# Refining a minibinder against shikimate dehydrogenase

The target is a bacterial shikimate dehydrogenase, the NADP-dependent enzyme that makes shikimate on the way to the aromatic amino acids.

Target sequence: MNISGTTRVLGIFGCPVSHTLSPLMHNTAIEALGLDMVYMPFEVKPDNLADAVNAIRALNIVGVNITIPHKKSIIPFLDEISNDAKLIGAVNTIVNRKGKLIGHNTDGGGYIKSLGSELGFNVKGKNVLILGAGGAARAIAAGIAKGGACRIVIANRTVERGMSLADGFRSLFRDVEIIATGIKEKSLMRYVPDADLIVNTTSAGMNDKGGVKVPLKAVSTNAVVSDIIYKPRITKFLRNADKLGIRTHSGLGMLVEQGALSFKLWTGYDMPKDIVYKKLARKR

The binder is a helical miniprotein of 86 residues.

Starting sequence: QADNLTDAELDELIDELNEALFENFGVYLDDLEEPDSPVPKEDLEELKRLYAAKVKAYEEDDLKEEYIAAKAYFDKAYEVVRKYGQ

Predicted structure:
Amino acid sequence: MNISGTTRVLGIFGCPVSHTLSPLMHNTAIEALGLDMVYMPFEVKPDNLADAVNAIRALNIVGVNITIPHKKSIIPFLDEISNDAKLIGAVNTIVNRKGKLIGHNTDGGGYIKSLGSELGFNVKGKNVLILGAGGAARAIAAGIAKGGACRIVIANRTVERGMSLADGFRSLFRDVEIIATGIKEKSLMRYVPDADLIVNTTSAGMNDKGGVKVPLKAVSTNAVVSDIIYKPRITKFLRNADKLGIRTHSGLGMLVEQGALSFKLWTGYDMPKDIVYKKLARKR
Amino acid sequence: QADNLTDAELDELIDELNEALFENFGVYLDDLEEPDSPVPKEDLEELKRLYAAKVKAYEEDDLKEEYIAAKAYFDKAYEVVRKYGQ
Repeated sequence: MNISGTTRVLGIFGCPVSHTLSPLMHNTAIEALGLDMVYMPFEVKPDNLADAVNAIRALNIVGVNITIPHKKSIIPFLDEISNDAKLIGAVNTIVNRKGKLIGHNTDGGGYIKSLGSELGFNVKGKNVLILGAGGAARAIAAGIAKGGACRIVIANRTVERGMSLADGFRSLFRDVEIIATGIKEKSLMRYVPDADLIVNTTSAGMNDKGGVKVPLKAVSTNAVVSDIIYKPRITKFLRNADKLGIRTHSGLGMLVEQGALSFKLWTGYDMPKDIVYKKLARKR
Repeated sequence: QADNLTDAELDELIDELNEALFENFGVYLDDLEEPDSPVPKEDLEELKRLYAAKVKAYEEDDLKEEYIAAKAYFDKAYEVVRKYGQ
């Protein structure tokens, strides 16, 4: 990769940000396509967010991803946000269109695309159980609701947070039944047997410890069990489902697909995903 | 500060810490335990201790202790990654 006076800049804002996979993913795609661009990580402390946003304009940065803790707080600094970003209440992608900053959210669409590309799974008409009520849960619920699911159950250990998420979506998606419940076995058993998709959106299974507990023996063998965690690549949750003959879906696909959507917004090109997957597989 | 937070507020803060750990550190953290890692053994043992405390609090459904442990784990992980994650 050669840097010159004509090289255009992409990046990611976060705090911390030094070990995100996004620079590896996007720079791999940039090199494979021969684009005169570079994707840089920018550690932006909360107190510096306004200055960092102004720098996008001042430095003519093409666009940036936004990660924790800035996904919500960045919104007031933007000129507009997409319908998906409004629905989710968070921005993960900024496009700089001649000084006009437009926020997007590719997480929900990325999740839906990963289900389709990996398993041929379509959420339309399906019963979905989502574990968690955080930002990832909201993005995934948005994608599933837009996809035309029959029912979405949001299971969270504080039911109040699940209820808040459900209430925010219910009036917008009147054809989708949206329910909040607890995460205890008794609560889950009401919904697990007829779920077509069960997705963990919590990070509790990171490093294969303290994982989410679902009564997997009650899951239909036609269902998909999905985890947004991609480290480890196969979580304990997914291994346990696999042992029971249940189809599984890991989080690596969502990472790549949300990145591919951002990449398309910035560059107009389709990400060369095969090369990206190969590169990410070599990263530990 | 944790003394004045509701369960829903603690749950949200823990979620944010866990998401930050995952999105910004998760792939790297497993690499810290490799035999040729530059991370001092003392720092590795502290990370393991803090993570175990976080898991224990999670399993006991103690949101206040889980937040305290998650914050301590996040702060230590951030320190270690900045010092040795090059």

The site on the target consists mostly of loops. It includes a basic patch at R157 and R161, a stretch running from S203 to G211, nonpolar surface around M206, I229 and Y230, and a region around P16, H19, T67 and I68. The binder lays its first helix across this site, with its other helices alongside.

All structures and effects described here are computed, and none has been confirmed by experiment. Each design makes one replacement in the baseline, the best binder so far, and is compared with it.

## Design 1: F22->H

Under F22->H, the interface with the target is predicted to become far weaker. In the baseline, F22 on the binder's first helix rests against target M206, I229 and Y230. With histidine there, no reliable binding pose emerges, so its contacts cannot be described. A reasonable inference is that the smaller, more polar ring cannot cover this nonpolar surface as phenylalanine does. The baseline keeps F22.

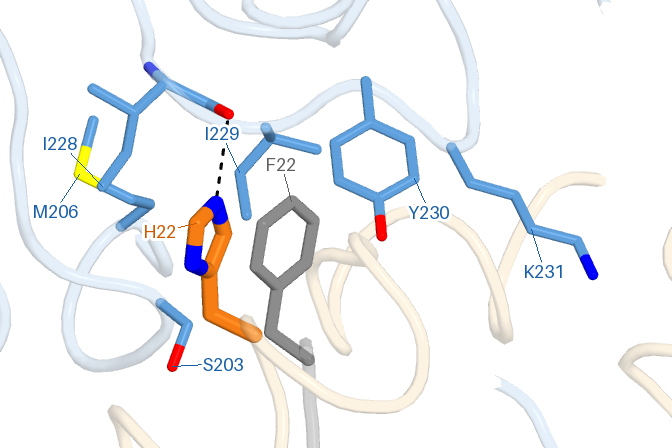
The F22->H replacement near target M206, I229 and Y230, with the old side chain in gray, the new one in orange and target residues in blue. Throughout, dashed lines are the polar contacts of just the one model drawn; only those that persist from model to model count as bonds in the text.

## Design 2: V27->L

Relative to the baseline, V27->L improves predicted binding. V27 lies in the loop after the binder's first helix and touches target L21, Y230 and K231. Leucine gives up those contacts and only grazes target N207.

The gains appear elsewhere as the pose shifts. Binder N24 forms a hydrogen bond to the backbone of target I68, and binder Y51 meets target N207, although binder F74 leaves target P16. Leucine may therefore help by changing how the loop sits, letting other residues fit better. V27->L is carried forward into the new baseline.

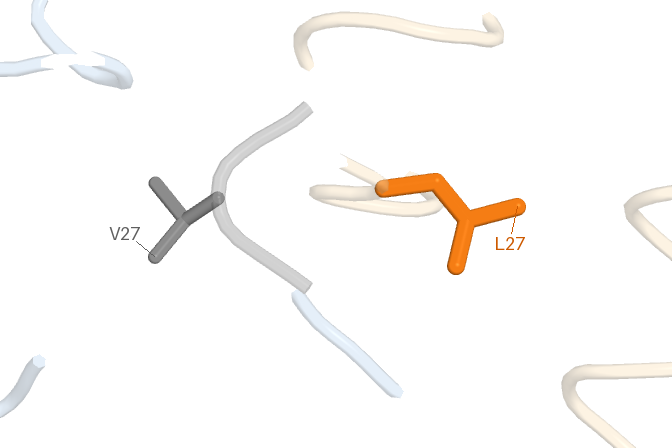
The V27->L replacement, with the old binder laid onto the new pose and no target residue near enough to draw.

## Design 3: N18->P

As a result of N18->P, a large amount of predicted affinity is lost. N18, in the binder's first helix, lies against target S203 and makes a hydrogen bond to it through its backbone. Proline holds no stable contact with the target. The damage also spreads: binder N24 loses its hydrogen bond to the backbone of target P16, and binder Y28 and Y51 part from target P232 and N207, respectively.

Proline lacks the amide hydrogen that a helix needs for its internal bonding. It probably distorts the helix that carries much of the interface. N18 stays.

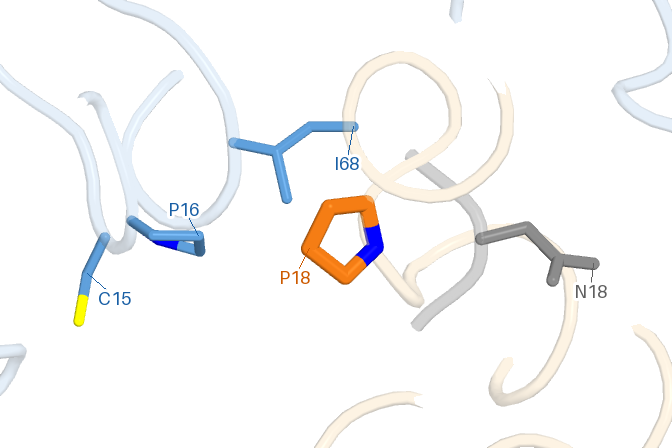
The N18->P replacement beside target C15, P16 and I68, with the old binder laid onto the new pose.

## Design 4: L21->E

L21->E in the binder is expected to raise affinity for the target. The leucine, on the first helix, leans against target M206, whereas glutamate only brushes it.

Again the gains come from other residues. Binder N18 now makes a side-chain hydrogen bond to target S203, binder E19 bonds to the backbone of target A136, and binder Y51 bonds to the backbone of target M206. Meanwhile, binder Y58 loses its contacts with target R157, G210 and G211. Giving up a hydrophobic contact seems to let the binder settle where its polar groups are better paired. The baseline now carries V27->L/L21->E.

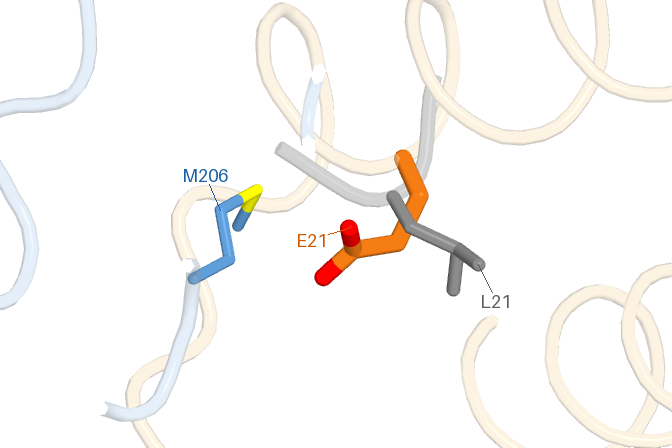
The L21->E replacement next to target M206.

## Design 5: D43->E

With D43->E, the modelled interface is about as strong as before. Position 43 is on the binder's third helix, and neither aspartate nor glutamate makes a lasting contact with the target. Lengthening a side chain away from the interface while keeping its charge gives the target little to respond to. The baseline is unchanged.

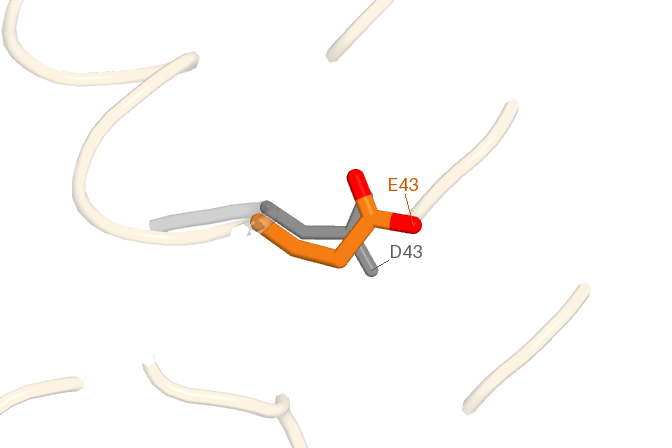
The D43->E replacement, with no target residue within drawing range.

## Design 6: F22->R

Predicted binding holds roughly level after F22->R. Phenylalanine contacts target M206, I229 and Y230. Arginine stays against M206, reaches I228 and makes a backbone hydrogen bond to Y230. Elsewhere, binder E21, Y58 and F74 pick up contacts with target M206, R157 and P16, respectively.

Compare this with histidine at the same position. Arginine is charged, but its long hydrocarbon stem can lie along nonpolar surface. Taken together, the variants suggest that position 22 needs enough reach and nonpolar area, which need not come from an aromatic ring. With no clear gain, the baseline retains F22.

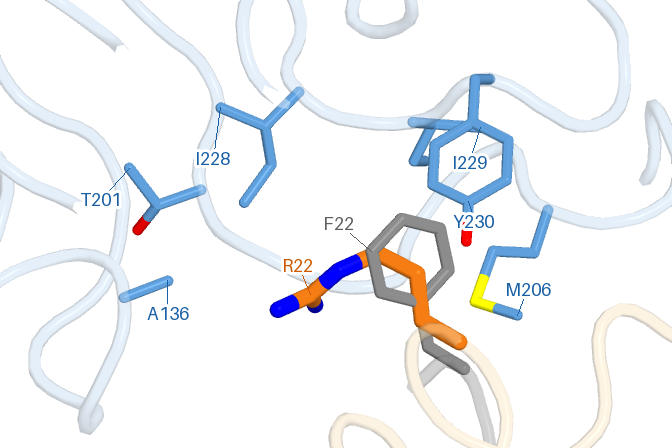
The F22->R replacement among target M206, I228, I229 and Y230.

## Design 7: D7->K

D7->K neither adds nor costs appreciable affinity in the prediction. Near the start of the binder's first helix, aspartate and lysine alike make only glancing contact with target T158. Reversing a charge so close to the target's basic patch might seem costly, but D7 has no salt bridge to lose. The replacement is not adopted.

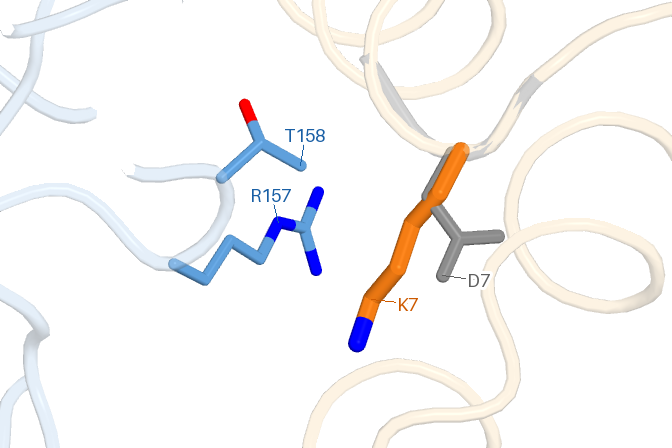
The D7->K replacement near target R157 and T158.

## Design 8: E66->F

E66->F is expected to lower affinity for the target. E66, on the binder's fourth helix, forms a salt bridge with target R157. Phenylalanine cannot supply the charge and scarcely reaches the arginine. Binder D11 also loses its salt bridge to R157, and binder N18 comes away from target S203.

Binder Y58 gains contacts with target R157 and G211, but these apparently do not compensate. Unlike D7, this acid is directly paired with a target charge, which likely explains why replacing it matters. E66 is kept.

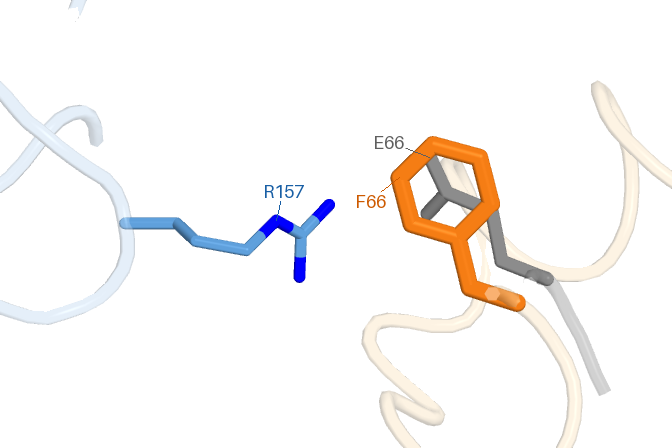
The E66->F replacement facing target R157.

## Design 9: L29->A

Under L29->A, the predicted interface becomes weaker. L29, on the binder's second helix, rests against target N207 and makes a backbone hydrogen bond to it. Alanine keeps neither interaction. Binder N18 also releases target S203, and binder E19 loses a hydrogen bond to the backbone of target G135. New contacts form from E19 to target I68 and from binder Y58 to target R157 and G211.

Alanine has the same backbone groups as leucine, so the lost bond to N207 suggests that the side chain helps hold the backbone in place. L29 remains in the baseline.

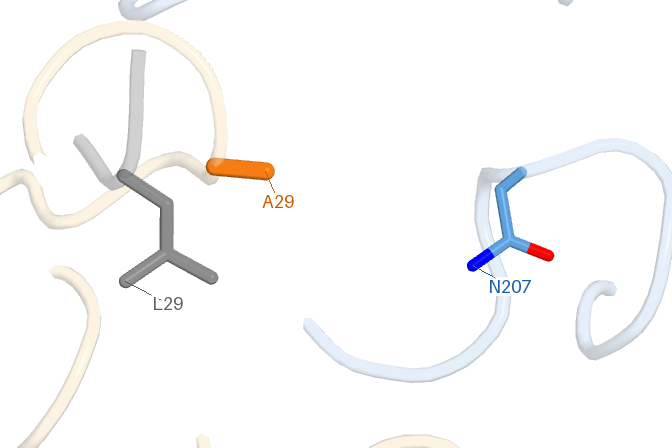
The L29->A replacement beside target N207.

## Design 10: V55->K

Compared with the baseline, V55->K worsens predicted binding. V55, on the binder's third helix, sits against target K209, while the new lysine lies against target D208 instead. Although that brings opposite charges together, no salt bridge appears.

Binder N18 again loses target S203, and binder E19 loses its bond to the backbone of target G135. E19 now touches target I68, and binder Y58 touches target R157. A compact, neutral side chain plausibly suits the neighborhood of K209 better than a long, positive one. V55 is retained.

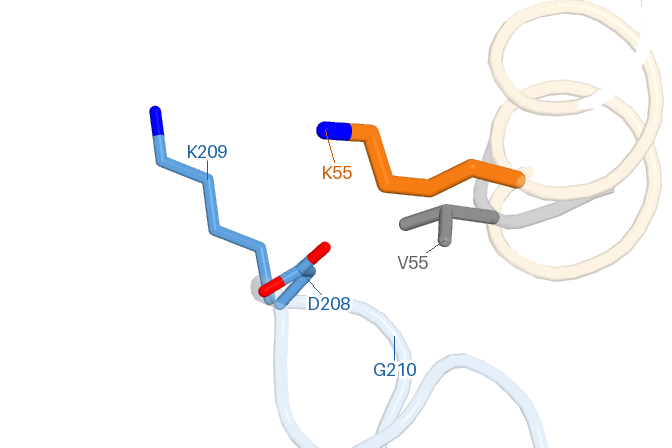
The V55->K replacement alongside target D208, K209 and G210.

## Design 11: L29->H

Following L29->H, computed affinity is essentially unchanged. Histidine preserves both the side-chain contact and the backbone hydrogen bond that leucine makes with target N207, and binder Y51 adds a contact with target M206. Histidine is close to leucine in size, so beside the alanine result this suggests that filling the space matters more here than being hydrophobic. The baseline stays as it is.

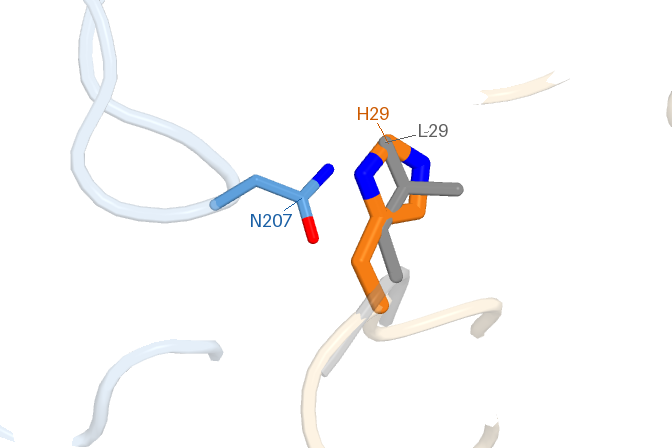
The L29->H replacement next to target N207.

## Design 12: L29->Y

L29->Y in the binder is expected to reduce affinity. Tyrosine loses leucine's hold on target N207 and finds no stable partner. Binder N18 trades its side-chain interactions with target S203 for a backbone hydrogen bond, and binder E19 loses its bond to the backbone of target A136. Binder F22 and Y58 gain contacts with target S203 and R157, respectively.

The variants at position 29 now point to a size preference: alanine seems too small and tyrosine too large, while leucine and histidine fit. Leucine stays.

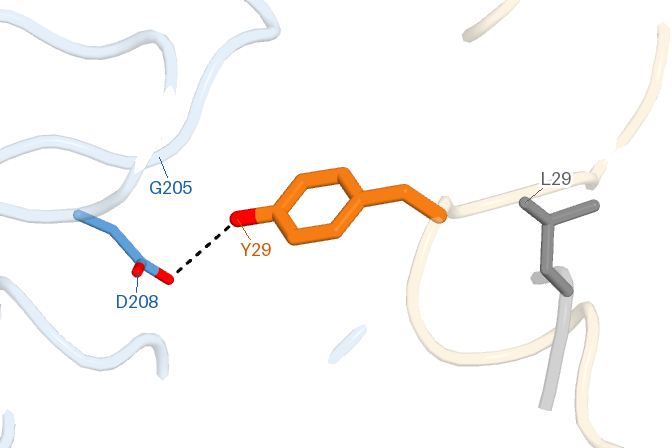
The L29->Y replacement near target G205 and D208, with the old binder laid onto the new pose.

## Design 13: Q86->R

With Q86->R, the interface is predicted to be neither clearly stronger nor weaker. Q86, the binder's last residue, lightly touches target S18 and H19. With arginine, a backbone hydrogen bond to H19 appears. Chain ends tend to be mobile and exposed to water, which may be why the added bond counts for little. The replacement is not carried forward.

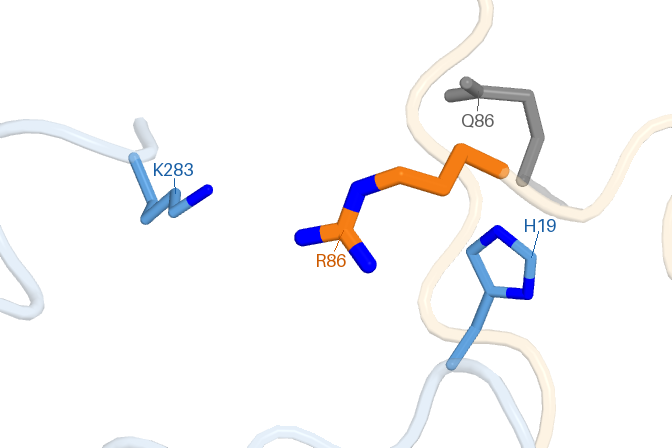
The Q86->R replacement near target H19 and K283.

## Design 14: L63->T

Against the baseline, predicted binding deteriorates with L63->T. L63, on the binder's fourth helix, only skims target R157 and T158, and threonine has no consistent target contact. Binder N18 loses target S203 and binder Y51 loses its bond to the backbone of target M206, while binder Y58 comes against target R157.

Leucine's faint contacts do not readily explain the decline. It may support the binder's own shape, a role for which the shorter, less helix-friendly threonine is poorly suited. L63 is kept.

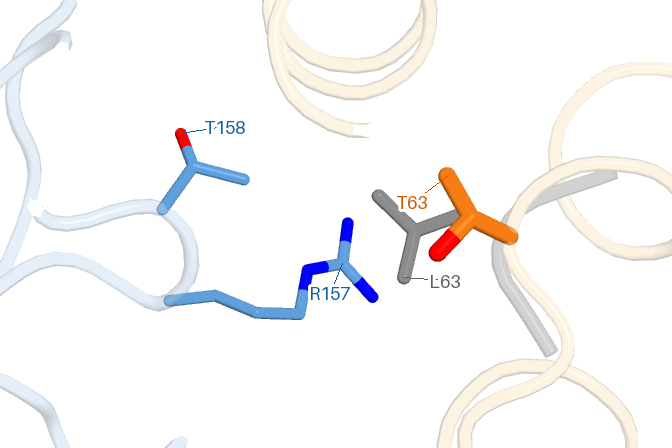
The L63->T replacement beside target R157 and T158.

## Design 15: Q86->Y

Q86->Y brings no clear gain or loss in predicted affinity. Where the terminal glutamine only grazes target S18 and H19, tyrosine lies against H19 and makes a backbone hydrogen bond to it. As with arginine, extra contact at the binder's tip appears to add little. The baseline keeps Q86.

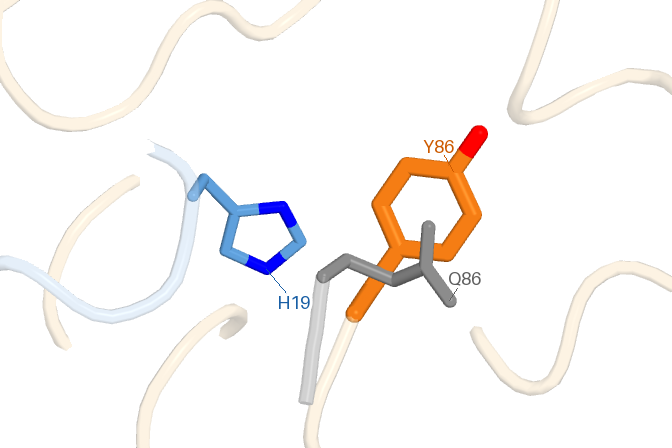
The Q86->Y replacement next to target H19.

## The final design

The best design overall carries V27->L/L21->E. It is predicted to bind far better than the starting binder, and its interface is modelled with confidence. Both replacements reduce direct contact at their own positions while new hydrogen bonds form elsewhere.

Final sequence: QADNLTDAELDELIDELNEAEFENFGLYLDDLEEPDSPVPKEDLEELKRLYAAKVKAYEEDDLKEEYIAAKAYFDKAYEVVRKYGQ

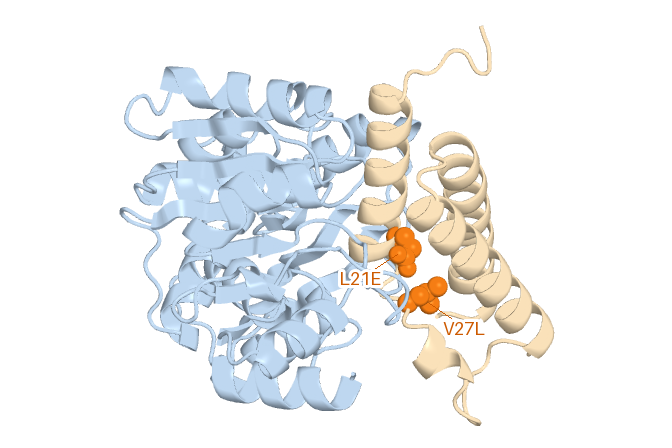
The final complex, with the target in pale blue, the binder in pale orange and the side chains changed by V27->L/L21->E as orange spheres.

## What this target wants from a binder

The predictions favor an unbroken first helix that presents polar side chains around a large anchor. At binder position 22, phenylalanine or arginine covers the surface near target M206. Binder N18 bonds to target S203, and binder E19 to the backbone of target G135 and A136. The side-chain bond from N18 is absent from every weaker design made after it appears, so it is a useful sign of a favorable pose, though not a proven cause.

The target's basic patch suits acidic partners: binder E66 pairs with R157, D15 with R161, and D11 with both. Binder E23 and N24 engage the region around target T67 and I68. Among these residues, only E66 is tested by replacement.

Along the target's N207 to K209 loop, the predictions favor a medium-sized side chain at binder position 29 and compact valine at 55, with Y51 bonding to the nearby M206 backbone. They also prefer glutamate at binder position 21 and leucine at 27 and 63, although these touch the target only lightly. Binder positions 7, 43 and 86 tolerate the replacements tried without benefiting.

The changes to avoid, according to the predictions, are proline at binder position 18, histidine at 22, very small or very bulky residues at 29, lysine at 55, threonine at 63 and loss of the acid at 66.